A minibinder against a STAS/SEC14 domain-containing protein

The surface that the binder covered on this STAS/SEC14 domain-containing protein was made of loops and short stretches of helix. It offered a phenylalanine and a tryptophan, several acidic side chains, exposed backbone groups and an aliphatic patch beside a lysine. Structures and outcomes here all came from computation, and no statement about binding rests on experiment.

Target sequence: MKISTTQKRLEELSEIKYEVHIGKSSEVNYLEIMVLKFMGVYGFGSTGNSDAIFMRAIGEAVLEAWEPGALIIDLSELSYEWGDQLEYVFGMGSYKYRDMPFPIALIVGDKSEEAIRTLLVGIKSTKGLNEIGWVFKEISDAWNYIETKLKEYDSQKLL

Starting binder, 75 residues: GVIIYTPAEQDALRPYAQELQEIEKEGQIEAFLDALIAGDKDRARDIVKEYLGDYLSDDEIDAMVDRLADFYANQ

Co-folded model of the target and the binder:
């Protein structure tokens, strides 16, 4: 039997950088809120598929490592023009948290705002970002949304 | 199914990024690009009109298809 392997690193998939920041929820003080930030350039159309794979893989890994009660995905420093696989990145944690509420918010920036809007609601929709409900331009708004969801779920004894 | 775009393709396609997103979401991006590469403007126009005809005028569709087909013809 001949065994042949090639070394692989996740960083081969994407030049996108990430940071993980964790803070305690003020409304549900036994829970933590993770801010997962991605920075760089998402590839054009399906060229970005490897970026999406990287971002989803990093997301699942950091959720496993720190197990927060909620997630803010911060794309404020990500350049994104188009590519439908970015939407699958937003599904990170869906299996791990399948049996409990796991609120997620998204932060967009000037280089991704319109492209993300049309990704989520379509080019023909007149629905603005503020009508999507979980998408924001500022960290403070995203954080307040998450705190409200956590408080709601805690009062319902779902946490 | 990954399509890798050259820098020249990215520049040519960029003005239509949101239209391409819609075509991709409908599963038609490979068919659209294949039509452009083949110079089959009628087929390319039909694809855009089917999914974006409520959004783009016929003149806008013609302009998009003519510009992109000309780009691929000169590659």
């Amino acid at each position: 039997m001949k065994i042949s392997t090639t070394q692989k690193r996740l960083e081969e998939l994407s030049e996108i950088k990430y940071e993980v920041h964790i803070g305690k929820s003020s409304e549900v003080n036994y829970l933590e809120i993770m801010v997962l930030k991605f920075m760089g350039v998402y590839g054009f159309g399906s060229t970005g598929n490897s970026d999406a794979i990287f971002m989803r893989a990093i997301g699942e890994a950091v959720l496993e490592a720190w197990e927060p009660g909620a997630l803010i995905i911060d794309l404020s420093e990500l350049s994104y023009e188009w590519g439908d696989q970015l939407e699958y990145v937003f599904g990170m944690g869906s299996y791990k948290y399948r049996d409990m509420p796991f609120p997620i918010a998204l932060i967009v920036g000037d280089k991704s705002e319109e492209a993300i809007r049309t990704l989520l609601v379509g080019i023909k929709s007149t629905k603005g970002l503020n009508e999507i409900g979980w998408v924001f331009k500022e960290i403070s708004d995203a954080w307040n949304y998450i705190e409200t969801k956590l408080k709601e779920y805690d009062s319902q004894k779902l946490l | 199914g990954v399509i890798i775009y050259t820098p020249a393709e990215q520049d040519a396609l960029r003005p239509y990024a949101q239209e391409l997103q819609e075509i991709e979401k409908e599963g038609q991006i490979e068919a659209f690009l294949d039509a452009l590469i083949a110079g089959d403007k009628d087929r390319a126009r039909d694809i855009v009109k089917e999914y974006l005809g409520d959004y783009l005028s016929d003149d806008e569709i013609d302009a998009m298809v003519d510009r992109l087909a000309d780009f691929y013809a000169n590659q």

The binder's N-terminal loop ran along target S46 and T47, and its first helix met target F44 and E81. Its second helix lay across target W82 and reached D84, T118, L119 and I123, while binder Y51 and Y55 approached target K124. Each round mutated the best design so far, called the parent, and was compared with it.

Round 1 introduced A17→W in the second helix, where the alanine rested against target W82. The mutation was predicted to destabilize the complex severely and was dropped. The variant could not be placed reliably on the target, plausibly because an indole needs far more room than a methyl group.

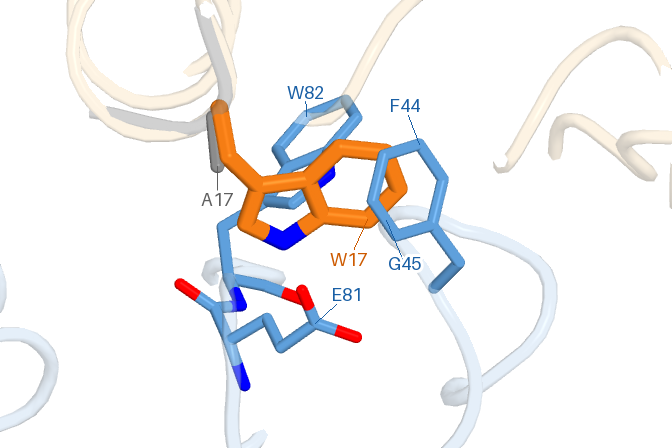
A17→W laid onto the parent's pose near target F44, E81 and W82, with the old side chain gray, the new one orange and target residues blue. The close-ups each come from a single predicted structure, whose polar contacts are dashed; a bond that most other predictions lack is treated as absent in the text.

Round 2 made V2→A in the N-terminal loop, where the valine grazed target S46 and N49. This was predicted to stabilize the complex greatly, and the variant became the parent. A2 settled against target N49 and binder Q21 against target D84, although binder I29 left target W82. The smaller side chain may have let the terminus sit closer to this polar edge.

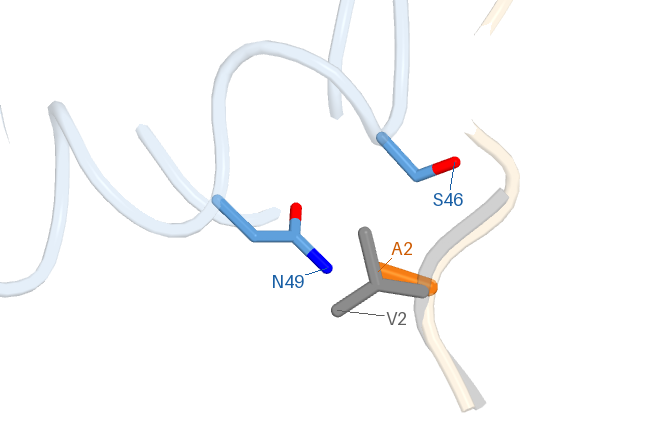
V2→A beside target S46 and N49.

Round 3 combined I3→T/E24→A. The backbone of I3 hydrogen-bonded to target S46 and T47, while E24, in the second helix, touched target W82 and D84 and bonded to the D84 backbone. Predicted stability was essentially unchanged, and the parent stayed. T3 kept only the bond to S46, and A24 made little contact. Relief of repulsion between binder E24 and target D84 may have offset these losses.

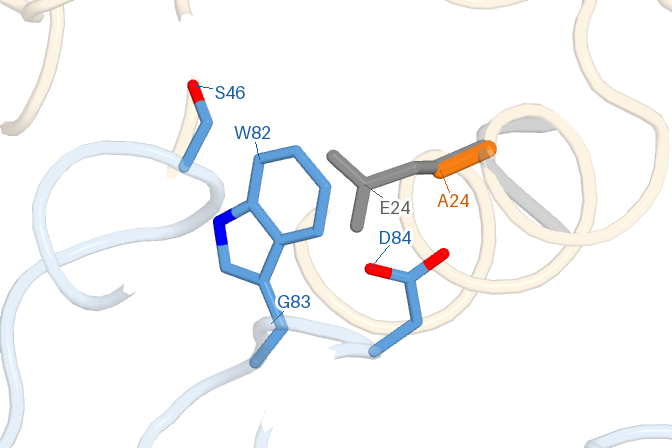
E24→A near target W82, G83 and D84.

Round 4 tested Q21→Y. This second-helix glutamine lay against target W82, G83 and D84 and hydrogen-bonded to the backbone of the last two. A large destabilization was predicted, and no dependable binding arrangement emerged. A rigid aromatic ring probably could not reproduce the fit or bonding of the slender amide.

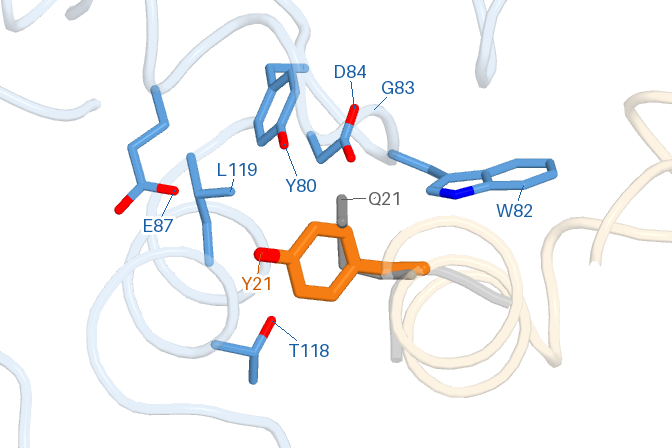
Q21→Y among target W82, G83, D84 and L119.

Round 5 paired Y5→S/L13→A. Y5, in the N-terminal loop, contacted target F44 and W82 and bonded through its backbone to T47, and L13, in the first helix, also touched F44. Together they were predicted to destabilize the complex heavily, leaving the binder's position uncertain. Both removed nonpolar surface from around target F44, a likely cause, though their shares could not be separated.

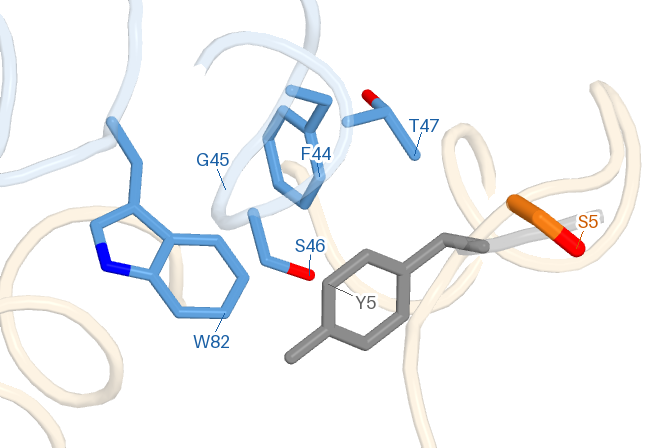
Y5→S near target F44, T47 and W82.

In round 6 the mutations were I4→V/K25→R. I4 lay against target T47, and K25, in the second helix, hydrogen-bonded to the backbone of target L119. The pair was predicted to destabilize the complex and was set aside. V4 only brushed T47, while R25 bonded to the backbone of both T118 and L119. The contacts of binder A2 with target N49 and binder Q21 with target D84 disappeared, which may have outweighed the added bonding.

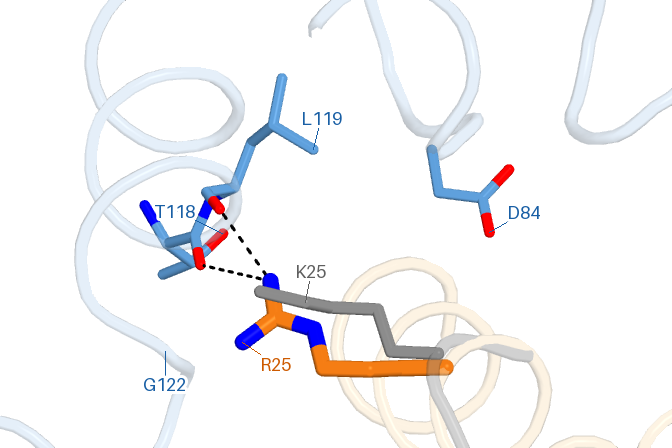
K25→R near target T118 and L119.

Round 7 brought Y55→K to the loop after the fourth helix, where the tyrosine leaned on target I123 and K124. The prediction was a sharply destabilized complex with no trustworthy pose. Lysine presumably offered I123 a poorer nonpolar surface while bringing positive charge close to K124.

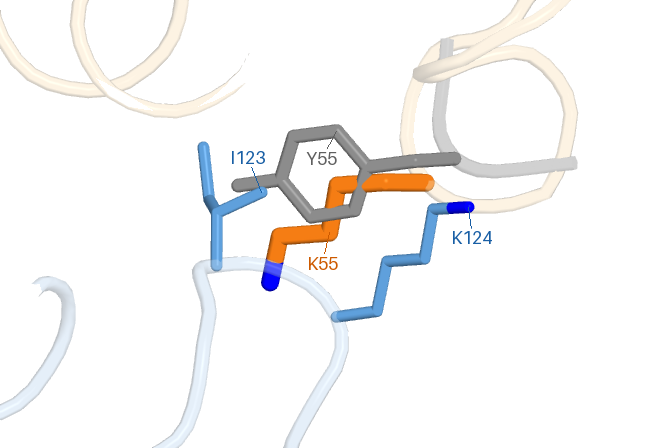
Y55→K beside target I123 and K124.

Round 8 joined Y5→W/L52→I. Y5 spanned target F44 and W82, and L52, in the fourth helix, skimmed target I123. These were predicted to destabilize the complex greatly. W5 still met both aromatics and hydrogen-bonded to target S46 and the F44 backbone, but I52 had no lasting contact. Backbone bonds from binder positions 3 and 5 to target T47 were lost, hinting that the larger ring displaced the loop, although L52→I may also have contributed.

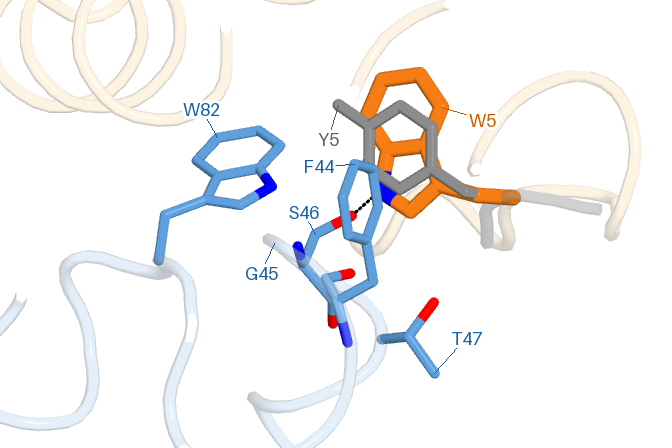
Y5→W near target F44, S46, T47 and W82.

Round 9 examined I3→Q, at the residue whose backbone bonded to target S46 and T47. It was predicted to destabilize the complex substantially. Q3 retained only the bond to S46, and binder Q21 shifted from target G83 and D84 toward L119. T3 had lost the same T47 bond without a net penalty, so that loss seemed an incomplete explanation. The branching shared by isoleucine and threonine may have helped shape the loop.

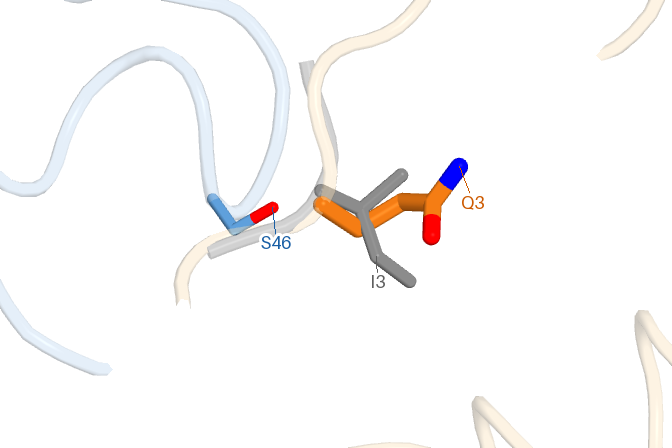
I3→Q beside target S46.

Round 10 applied K25→M/L52→Q, replacing the lysine bonded to the target L119 backbone and the leucine at the fringe of target I123. A large loss of stability was predicted for the complex. M25 made only glancing contact with target D84, E87 and L119, as did Q52 with I123 and K124. Methionine can neither donate the lysine's hydrogen bond nor complement the nearby acids, but the polar replacement at position 52 could also have been costly.

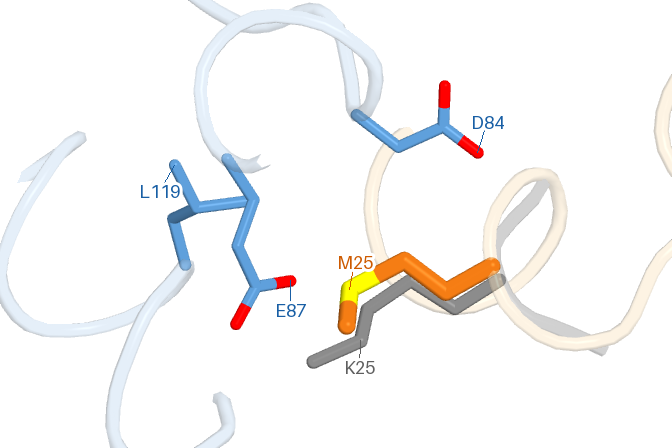
K25→M near target D84, E87 and L119.

Round 11 substituted L20→K in the second helix, where the leucine sat against target W82. This was predicted to destabilize the complex strongly. The binder adopted a different pose, with K20 touching target W82, T118 and L119 and hydrogen-bonding to T118 and the A115 backbone. A charge was probably hard to accommodate in the leucine's nonpolar site.

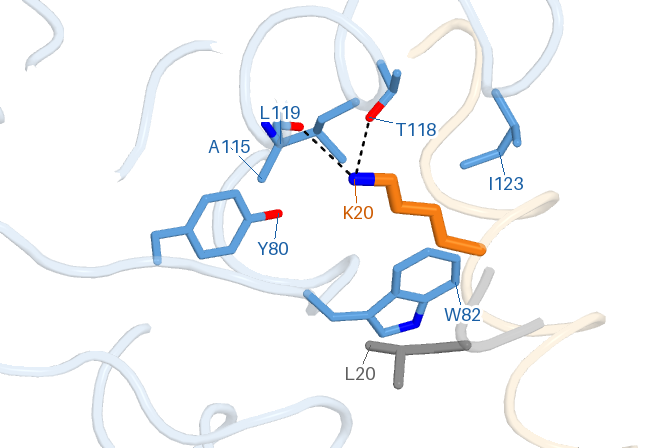
L20→K, with the parent laid onto the variant's pose, near target W82, A115, T118 and L119.

Round 12 made Y55→F, removing the hydroxyl from the ring that contacted target I123 and K124. The mutation was predicted to leave stability about the same and was not retained. F55 kept both contacts, suggesting that the ring did the work and the hydroxyl was dispensable.

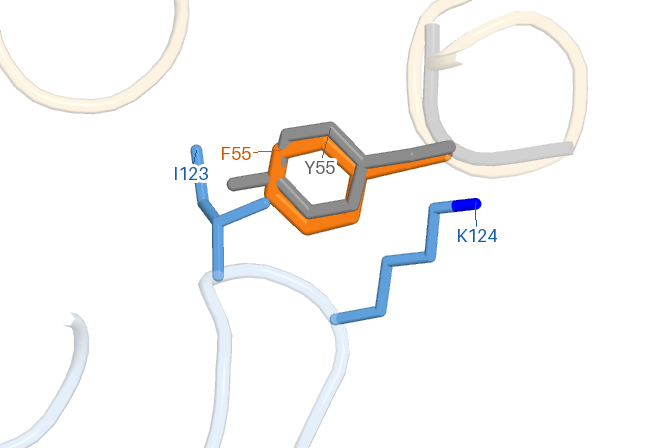
Y55→F beside target I123 and K124.

Round 13 changed two residues resting on target W82, through A17→S/L20→F. The complex was predicted to be much less stable. Both still touched W82, and S17 hydrogen-bonded to target E81, but binder L13 lost target F44 and binder E19 lost target I123. Added polarity at position 17, added bulk at position 20, or both may have disturbed the seating of the helices.

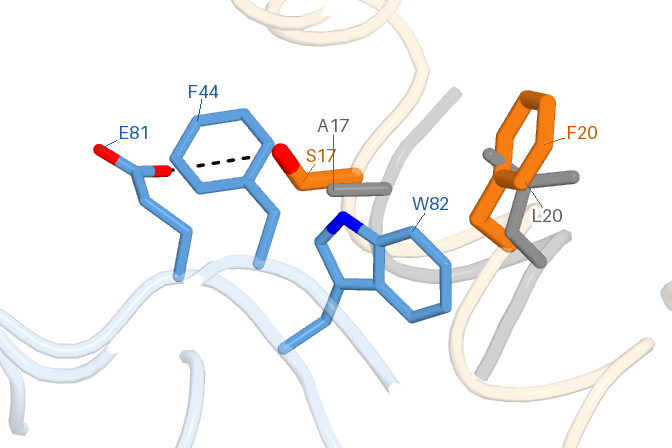
A17→S/L20→F near target F44, E81 and W82.

Round 14 coupled L20→I/D46→E. L20 contacted target W82, whereas binder D46, in the fourth helix, had no persistent partner on the target. The pair was predicted to destabilize the complex severely, and the binder found no convincing placement. Suspicion fell mainly on isoleucine, whose branch near the backbone alters its shape and suits a helix less well, but it was not tested alone.

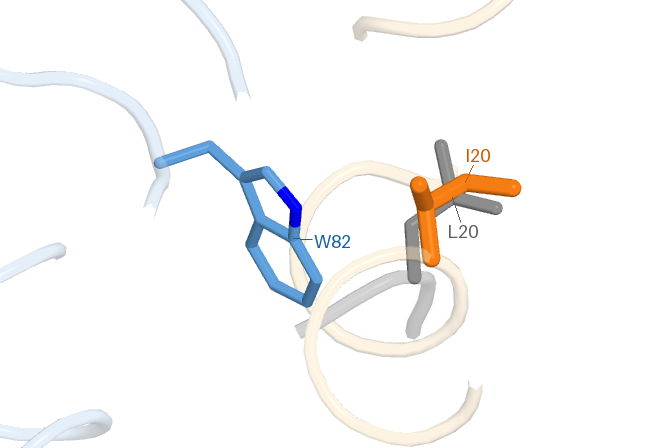
L20→I beside target W82.

Round 15 tried R14→K in the first helix, where the arginine lay along target E81 and formed a salt bridge with it. Although the charge was conserved, a large destabilization was predicted, and the pose became unreliable. The reach and broad hydrogen-bonding group of arginine were probably needed as well.

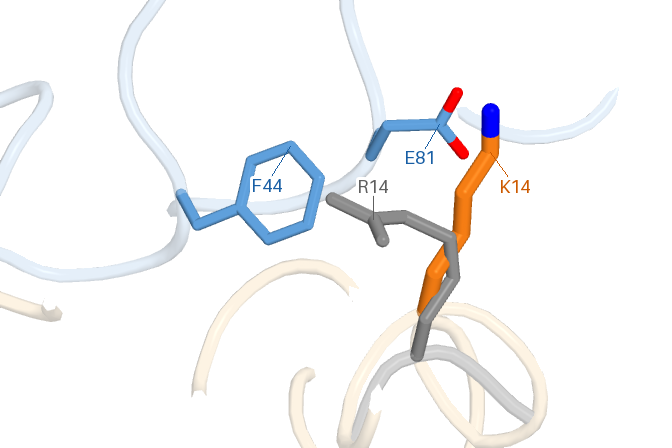
R14→K near target F44 and E81.

Round 16 combined I4→V/A17→V, at residues touching target T47 and W82 respectively. The pair was predicted to stabilize the complex and became the new parent. V4 again made slight contact with T47, while V17 reached target F44 as well as W82. Binder Q18 lost its bond to the target E81 backbone. Valine plausibly filled a space too small for tryptophan, though neither mutation was isolated.

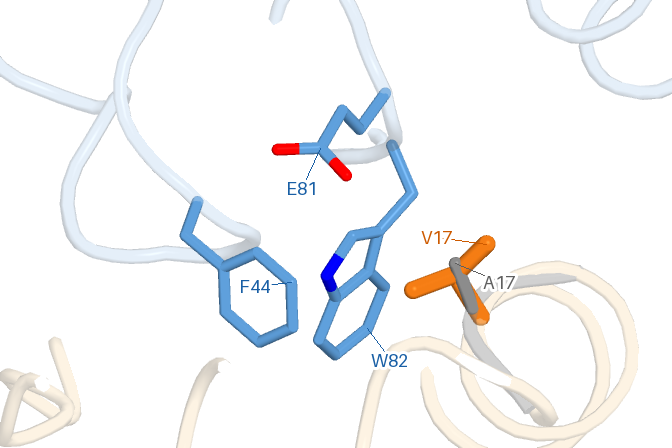
A17→V near target F44, E81 and W82.

Round 17 introduced E19→M/Y55→M. E19, in the second helix, touched target I123, and Y55 touched both I123 and K124. Modelling indicated a destabilized complex, so the parent was kept. M19 scarcely reached I123, while M55 retained both partners. A flexible chain may have covered them less well than a flat ring, although position 19 could have shared the cost.

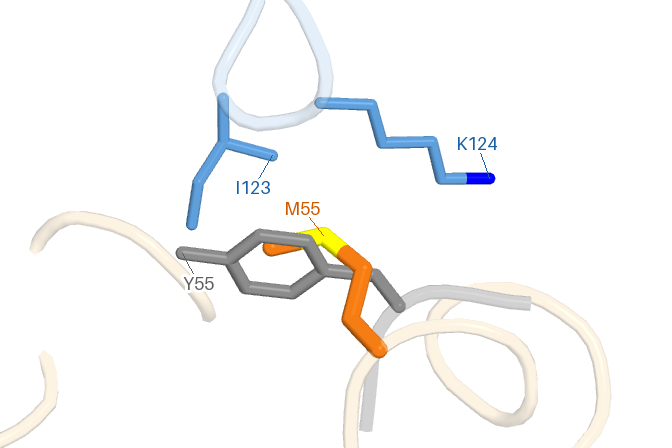
Y55→M beside target I123 and K124.

Round 18 made E19→R/R67→E. E19 contacted target I123, and R67, in the fifth helix, had no regular contact with the target. These mutations were predicted to stabilize the complex and were kept. R19 only grazed I123, E67 remained clear of the target, and binder Q21 lay less closely against target G83. The contacts did not explain the gain.

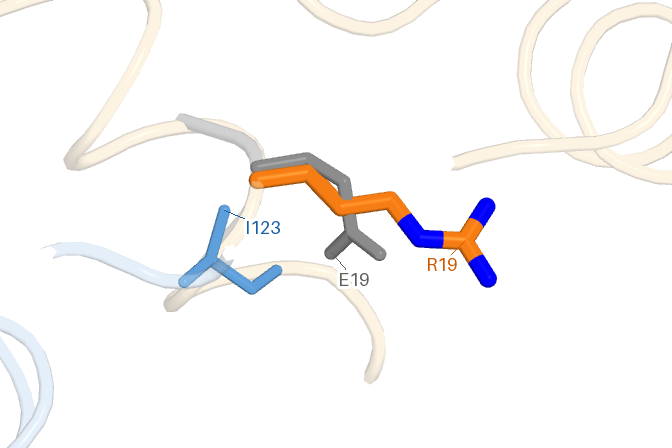
E19→R beside target I123.

The best design therefore carried V2→A/I4→V/A17→V/E19→R/R67→E. It had a confidently modelled interface, including a salt bridge from binder D54 to target K124, and was predicted to form a far more stable complex than the starting binder.

Final binder: GAIVYTPAEQDALRPYVQRLQEIEKEGQIEAFLDALIAGDKDRARDIVKEYLGDYLSDDEIDAMVDELADFYANQ

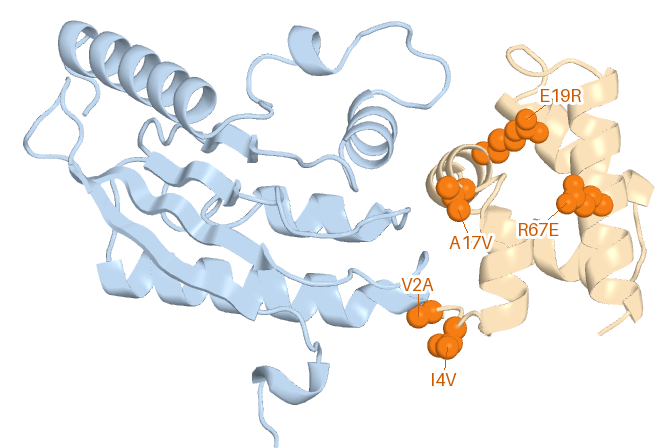
The final complex, with the target pale blue, the binder pale orange and side chains that differ from the start as orange spheres.

The predictions favored closely fitted nonpolar cover for target F44 and W82, supplied by binder Y5, L13, V17 and L20. Position 17 appeared to suit a small hydrophobic residue but not tryptophan, and every variant that replaced Y5 or L20 fared much worse. At target I123 and K124 they favored an aromatic ring at binder position 55, either tyrosine or phenylalanine, and argued against lysine.

Around these patches, the favored polar groups were specific: binder R14 for target E81, Q21 for the target backbone around G83 and, less certainly, K25 for the backbone of target L119. Along target S46 to N49, the binder's loop did best with a small residue at position 2 and a branched one, rather than glutamine, at position 3. The predictions discouraged large rings at positions 17 and 21 and a charge at position 20, and gave no reason to trade a close fit for additional hydrogen bonds.